# Side-chain swaps in a minibinder against lambda Stf

The target was side tail fibre-repeat-2 of the bacteriophage lambda protein Stf.

Target sequence: MALVLKDRVKESTTTTGTGTLTLVGAPTGFQTFSTAIGNGNTCYYAISSSGGAEWETGIGTVGSGTLARTTVLESSNSGSLVNFSAGSKDVFVTYPATKSMYDSAVYTGIDLSIIGGGAASTTTWGAYSINCGGAS

Starting binder sequence: SAMSPADKKEMKEILRKMKKADPEEGMPRLKGFAKVLEEELKKNPGDPDVAAELAIIKEVIRE

Here is the predicted structure of the unmutated complex.
Amino acid sequence: MALVLKDRVKESTTTTGTGTLTLVGAPTGFQTFSTAIGNGNTCYYAISSSGGAEWETGIGTVGSGTLARTTVLESSNSGSLVNFSAGSKDVFVTYPATKSMYDSAVYTGIDLSIIGGGAASTTTWGAYSINCGGAS
Amino acid sequence: SAMSPADKKEMKEILRKMKKADPEEGMPRLKGFAKVLEEELKKNPGDPDVAAELAIIKEVIRE
Repeated sequence: MALVLKDRVKESTTTTGTGTLTLVGAPTGFQTFSTAIGNGNTCYYAISSSGGAEWETGIGTVGSGTLARTTVLESSNSGSLVNFSAGSKDVFVTYPATKSMYDSAVYTGIDLSIIGGGAASTTTWGAYSINCGGAS
Repeated sequence: SAMSPADKKEMKEILRKMKKADPEEGMPRLKGFAKVLEEELKKNPGDPDVAAELAIIKEVIRE
């Protein structure tokens, strides 16, 4: 199981309520979640109703034609699962603002122009580490 | 939220299109949806959204 980031991943769903999404295929020019992310992996997802009034972002687990809403990050229901109304909805892979390195205190404290010179050091962005040694 | 007759018709048409677009994988995919929704209904018995959606999926499977 891995968190996967991919571009141009989008499907439609007719799922109503708070349950797992049943994904009914990608429009032309987009990939399905199963193809791009892979079954058993996770991704950041966004759901938007056709009118835009109901929306949700979170971490989802991809199944064969399904997306489990494993962890809600932000939503039109104050960060809780949205009880989606009936109708067709767009579901796509995203990179939410709350997970942006640009919005992280760690990132704003590190000037990337410093990396690549001088003494060896290790800089961490969340789970990532950068070794700034001459041979690395 | 409760599905109107128009919402149910729209869902059926979308599922029919999906089934037709991939004759080899459309039916297995519909059956997979039914399985997932049956499991969710076990966790939340009497969920009207899941029950209605499951009924529609089963109808499209029979076609």

All structures and effects on binding were predicted by computer, not measured.

## Round 1: E40N

E40, in the binder's second helix, lay against target G19 and T20 and hydrogen-bonded to the backbone and side chain of T20. Introduced into the binder, E40N lowered the predicted affinity.

The variant could not be placed reliably on the target. Asparagine, being shorter and uncharged, probably could not reproduce the bonds to T20. The starting sequence remained the working design.

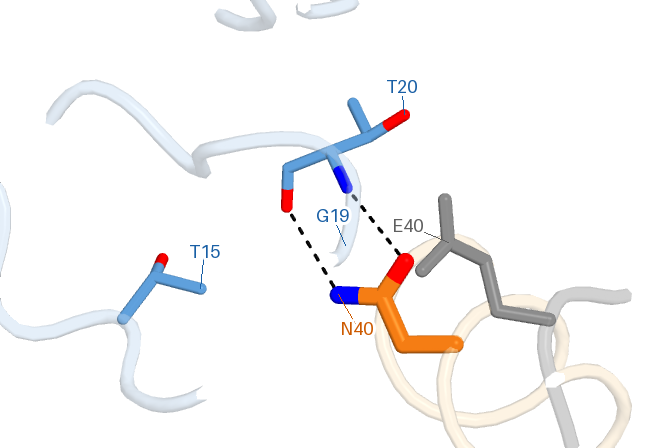
E40N, with the old side chain gray, the new one orange, and target T15, G19 and T20 blue. In every panel, a dashed line is a polar contact in that particular model; only those that persist from model to model count as bonds in the text.

## Round 2: F33W

The ring of binder F33, also in helix 2, covered target T22, V24, G65 and T66. Placed in the working design, F33W appeared highly unfavorable to modelled binding.

No dependable complex emerged, perhaps because tryptophan's larger ring held the helix away from this surface. The swap was dropped.

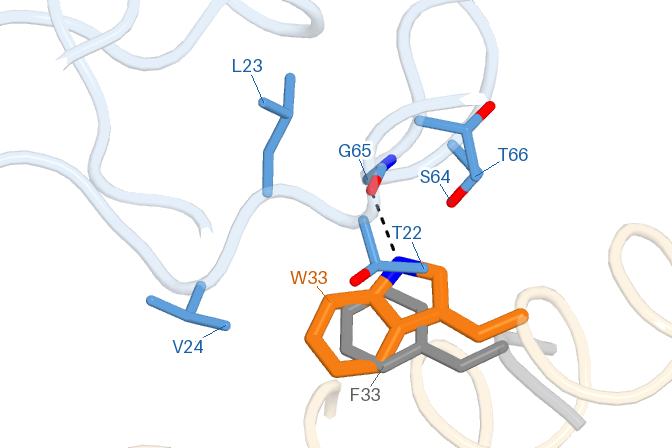
F33W beside target T22, V24, G65 and T66.

## Round 3: E53H

In binder helix 3, E53 touched target T15 and T16, hydrogen-bonding to the latter's backbone and hydroxyl. The E53H variant was predicted to bind far less tightly than the working design.

Its position on the target was uncertain. A histidine ring probably could not mimic a flexible carboxylate accepting bonds from this threonine-rich loop. E53 stayed.

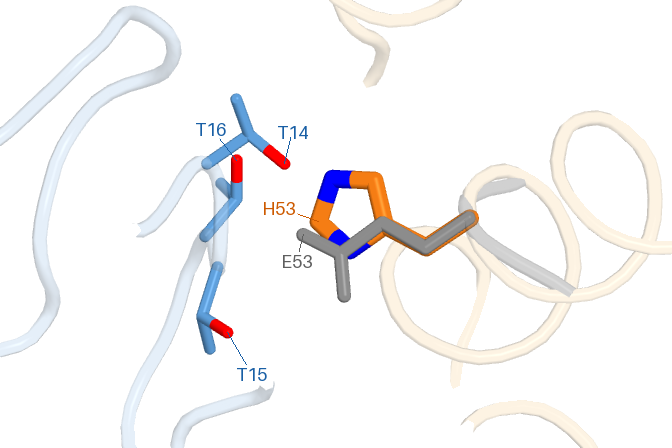
E53H laid onto the earlier design's pose, near target T14, T15 and T16.

## Round 4: P28K

Binder P28, in helix 2, had no lasting contact with the target. Given P28K, the model expected improved binding, and this variant became the working design.

K28 only grazed target S64, while binder M3 lost its packing against target A86, and binder E40 eased away from target G19. These contacts do not explain the gain. Replacing proline may have let this stretch of backbone settle more favorably.

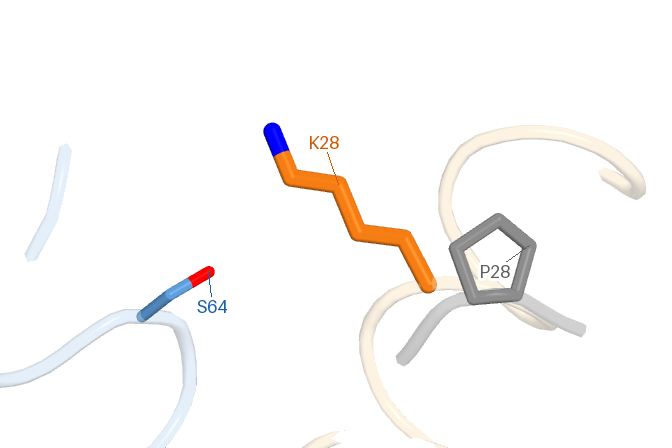
P28K next to target S64.

## Round 5: R29Q

The neighboring binder residue, R29, formed a salt bridge with E11 on a target strand and a hydrogen bond to the backbone of target L23. The computed verdict on R29Q was that it strongly destabilized binding.

No binding mode was well defined. Neutral glutamine cannot form a salt bridge and probably lacked the reach to link both sites. R29 was retained.

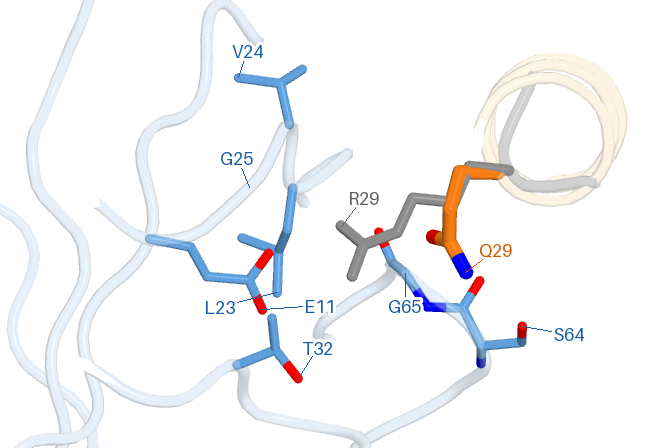
R29Q overlaid on the earlier design's pose, with target E11 and L23.

## Round 6: E40A

In the working design, binder E40 now only brushed target G19 and T20. Introducing E40A severely compromised the predicted affinity.

The model found no trustworthy placement. Such light contacts hardly explain the loss, though the glutamate's earlier bonds to T20 suggest a polar role that alanine could not fill. The swap was discarded.

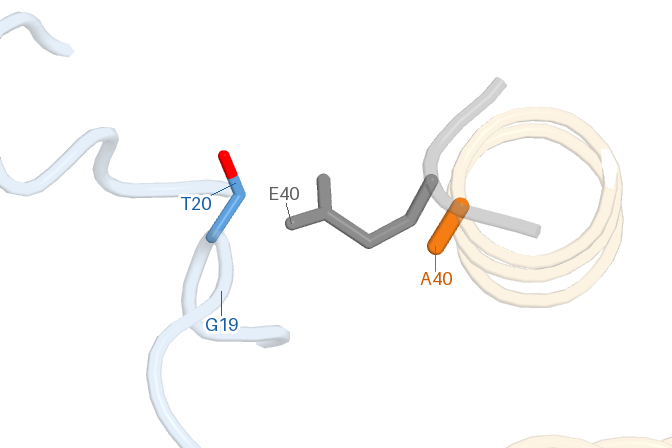
E40A near target G19 and T20.

## Round 7: E53H

With K28 present, binder E53 still rested against target T16 and bonded to its backbone and side chain. In this background, E53H seemed very unfavorable to predicted binding.

The complex was again uncertain, suggesting that K28 had not relieved the need for glutamate, which was kept.

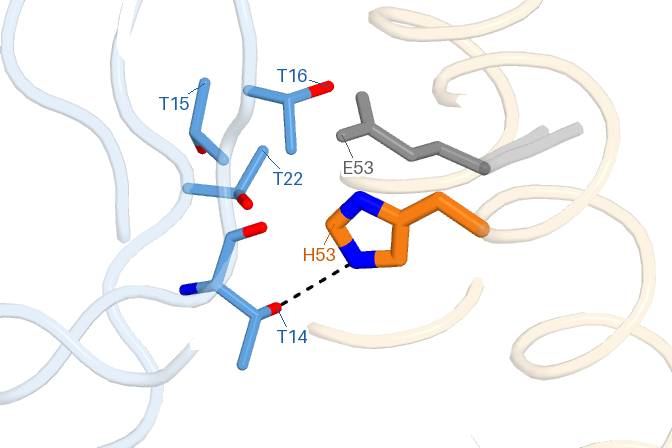
E53H among target T14, T15, T16 and T22.

## Round 8: D49L

D49, in binder helix 3, sat against target T16. The D49L variant was expected to bind much more weakly than the working design.

It had no reliable docked arrangement. Leucine branches like aspartate but is nonpolar, and probably made a poor neighbor for the loop's hydroxyl and backbone groups. D49 remained.

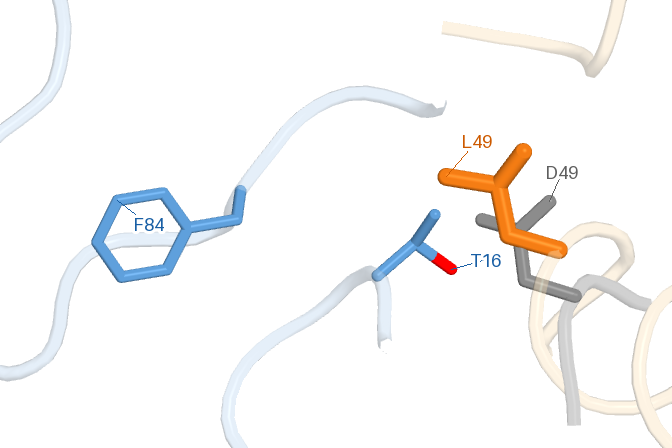
D49L with target T16 and F84.

## Round 9: E10S

E10, in binder helix 1, made only glancing contact with target G87 and S88. With E10S, the model expected diminished binding.

Serine made no consistent contact with the target. It may have been too short, or less supportive of the helix, and was not carried forward.

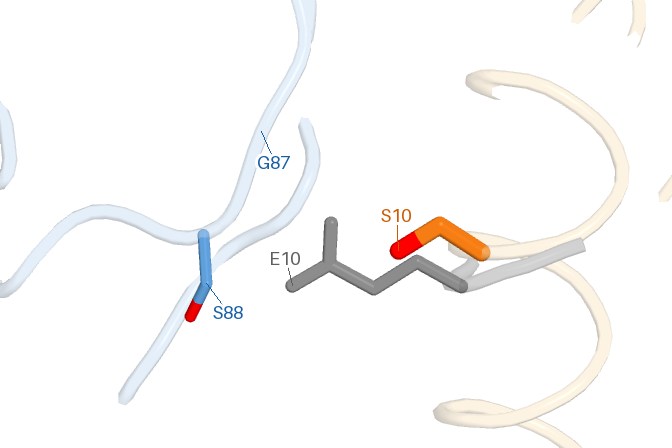
E10S near target G87 and S88.

## Round 10: I14Q

Binder I14, a turn further along, nestled against target T14 and V24. The prediction for I14Q was a large destabilization of binding.

The variant's placement was unresolved. A polar amide probably suited the methyl groups of valine and threonine poorly, and isoleucine was kept.

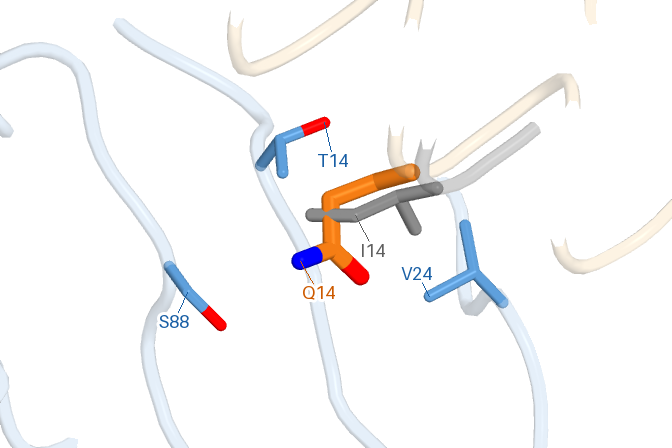
I14Q beside target T14, V24 and S88.

## Round 11: M11I

Binder M11, on the same face of helix 1, leaned on target T14. Once introduced, M11I reduced the modelled affinity.

I11 still touched T14. Binder E53 gained packing and a hydrogen bond with target T14 but lost its bond to the T16 backbone, and binder F33 lost contact with target T66. The stiffer, beta-branched isoleucine may have shifted the whole interface. M11 stayed.

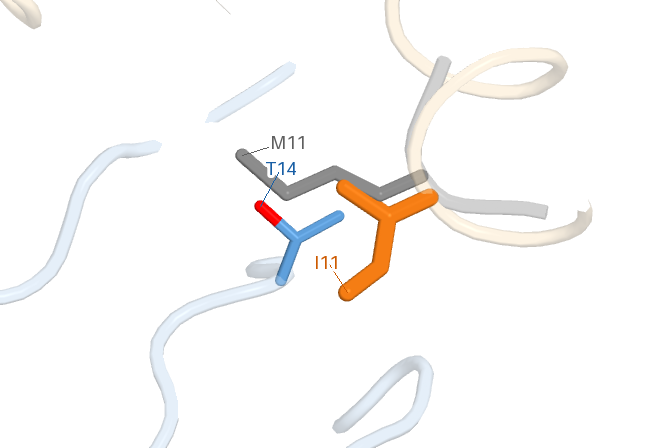
M11I against target T14.

## Round 12: E40K

Binder E40 still lay at the fringe of target G19 and T20. Placed in the working design, the charge-reversing swap E40K appeared strongly detrimental to computed binding.

No convincing complex was obtained, and the swap was dropped. Together with asparagine and alanine, lysine pointed to a likely need for a long, acidic hydrogen-bond acceptor here.

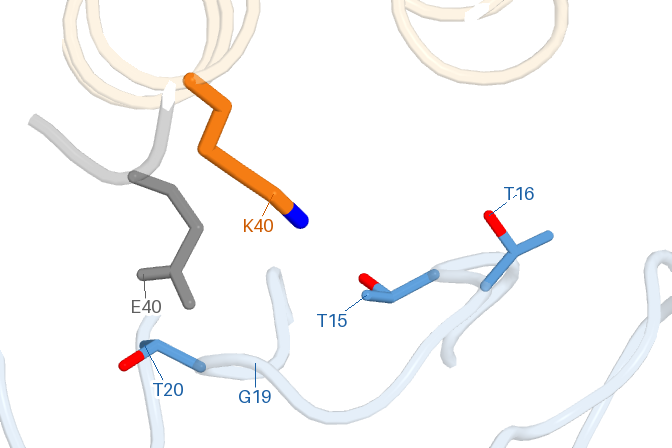
E40K near target T15, T16, G19 and T20.

## Round 13: F33P

From helix 2, binder F33 spanned target T22, L23, V24, G65 and T66. The F33P variant was predicted to bind far more tightly than the working design, and replaced it.

P33 kept the contacts with T22, G65 and T66. Binder R29 now reached target G65, and binder D49 and the backbone of binder S1 gained hydrogen bonds to target T16, although binder E53 lost its bond to the T16 backbone. Proline often disrupts helices, but here its compact ring may have allowed a closer approach, consistent with the result for bulky tryptophan.

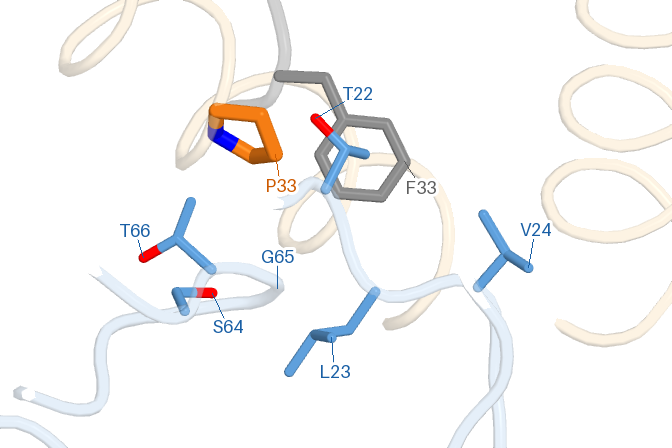
F33P facing target T22, L23, V24, G65 and T66.

## Round 14: R29K

Binder R29 now engaged target E11, G65 and the L23 backbone. The modelled verdict on R29K was a severe weakening of binding.

The variant could not be positioned with confidence. Positive charge alone was apparently insufficient, perhaps because arginine's broad guanidinium group can bond to two partners in a geometry lysine cannot match. R29 was kept.

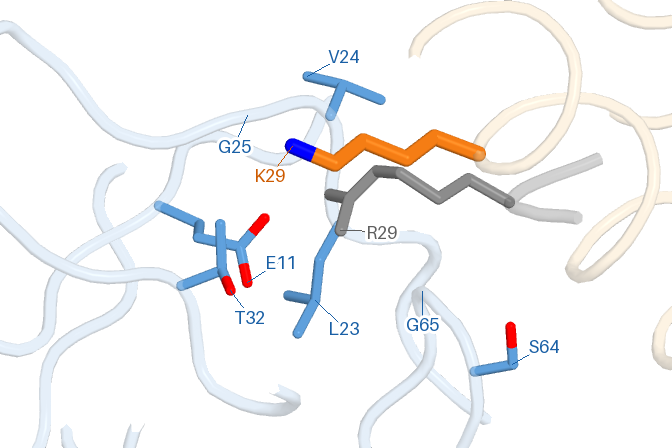
R29K with target E11, L23 and G65.

## Round 15: D49M

Binder D49 now hydrogen-bonded to target T16 and lay against both T16 and G17. Introduced here, D49M sharply lowered the predicted affinity.

The bound arrangement was uncertain. Like leucine, methionine presumably offered the loop no adequate substitute for a carboxylate. The swap was set aside.

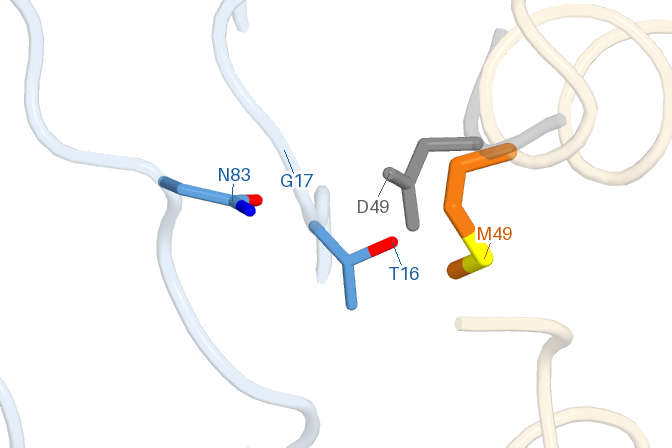
D49M superimposed on the earlier design's pose, near target T16, G17 and N83.

## Round 16: M11K

Binder M11 still rested on target T14. In the working design, M11K seemed unfavorable to predicted binding.

K11 kept that contact and added a hydrogen bond to T14. However, packing was lost between binder R29 and target G65 and between binder V36 and target T20, as was the bond from binder E40 to the T20 backbone. The new bond probably did not repay these distant losses, and M11 was retained.

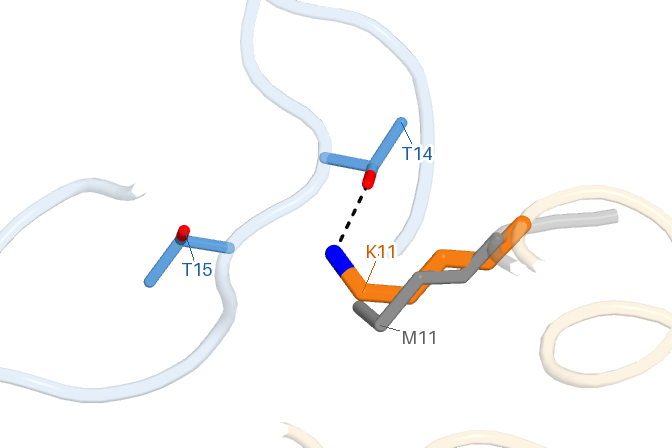
M11K beside target T14 and T15.

## What the target wants from a binder

The best design carried P28K and F33P and was predicted to bind far better than the starting sequence.

Final binder sequence: SAMSPADKKEMKEILRKMKKADPEEGMKRLKGPAKVLEEELKKNPGDPDVAAELAIIKEVIRE

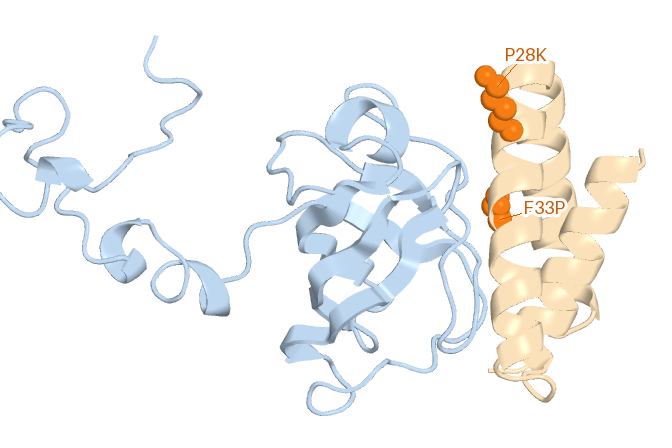
The final complex, with the target pale blue, the binder pale orange, and the side chains changed by P28K and F33P as orange spheres.

The predictions favor acidic binder residues facing the target's threonine-rich loop: E40 bonding to target T20, D49 to target T16, and E53 to target T15 and T22. In binder helix 2, they favor arginine at 29, linking target E11 with the L23 backbone, and compact proline at 33 against target T22, G65 and T66. Lysine was preferred to proline at 28, though its final hydrogen bond to target S64 came from its backbone.

In binder helix 1, they favor nonpolar M11 and I14 against target T14 and V24, respectively, and glutamate over serine at 10. Binder S1, M3, D7, M18 and V36 also touched the target but were never varied.

The predictions argue against removing the interface carboxylates, replacing R29 even with lysine, adding bulk at 33, putting polar residues at 11 or 14, or introducing beta-branching at 11.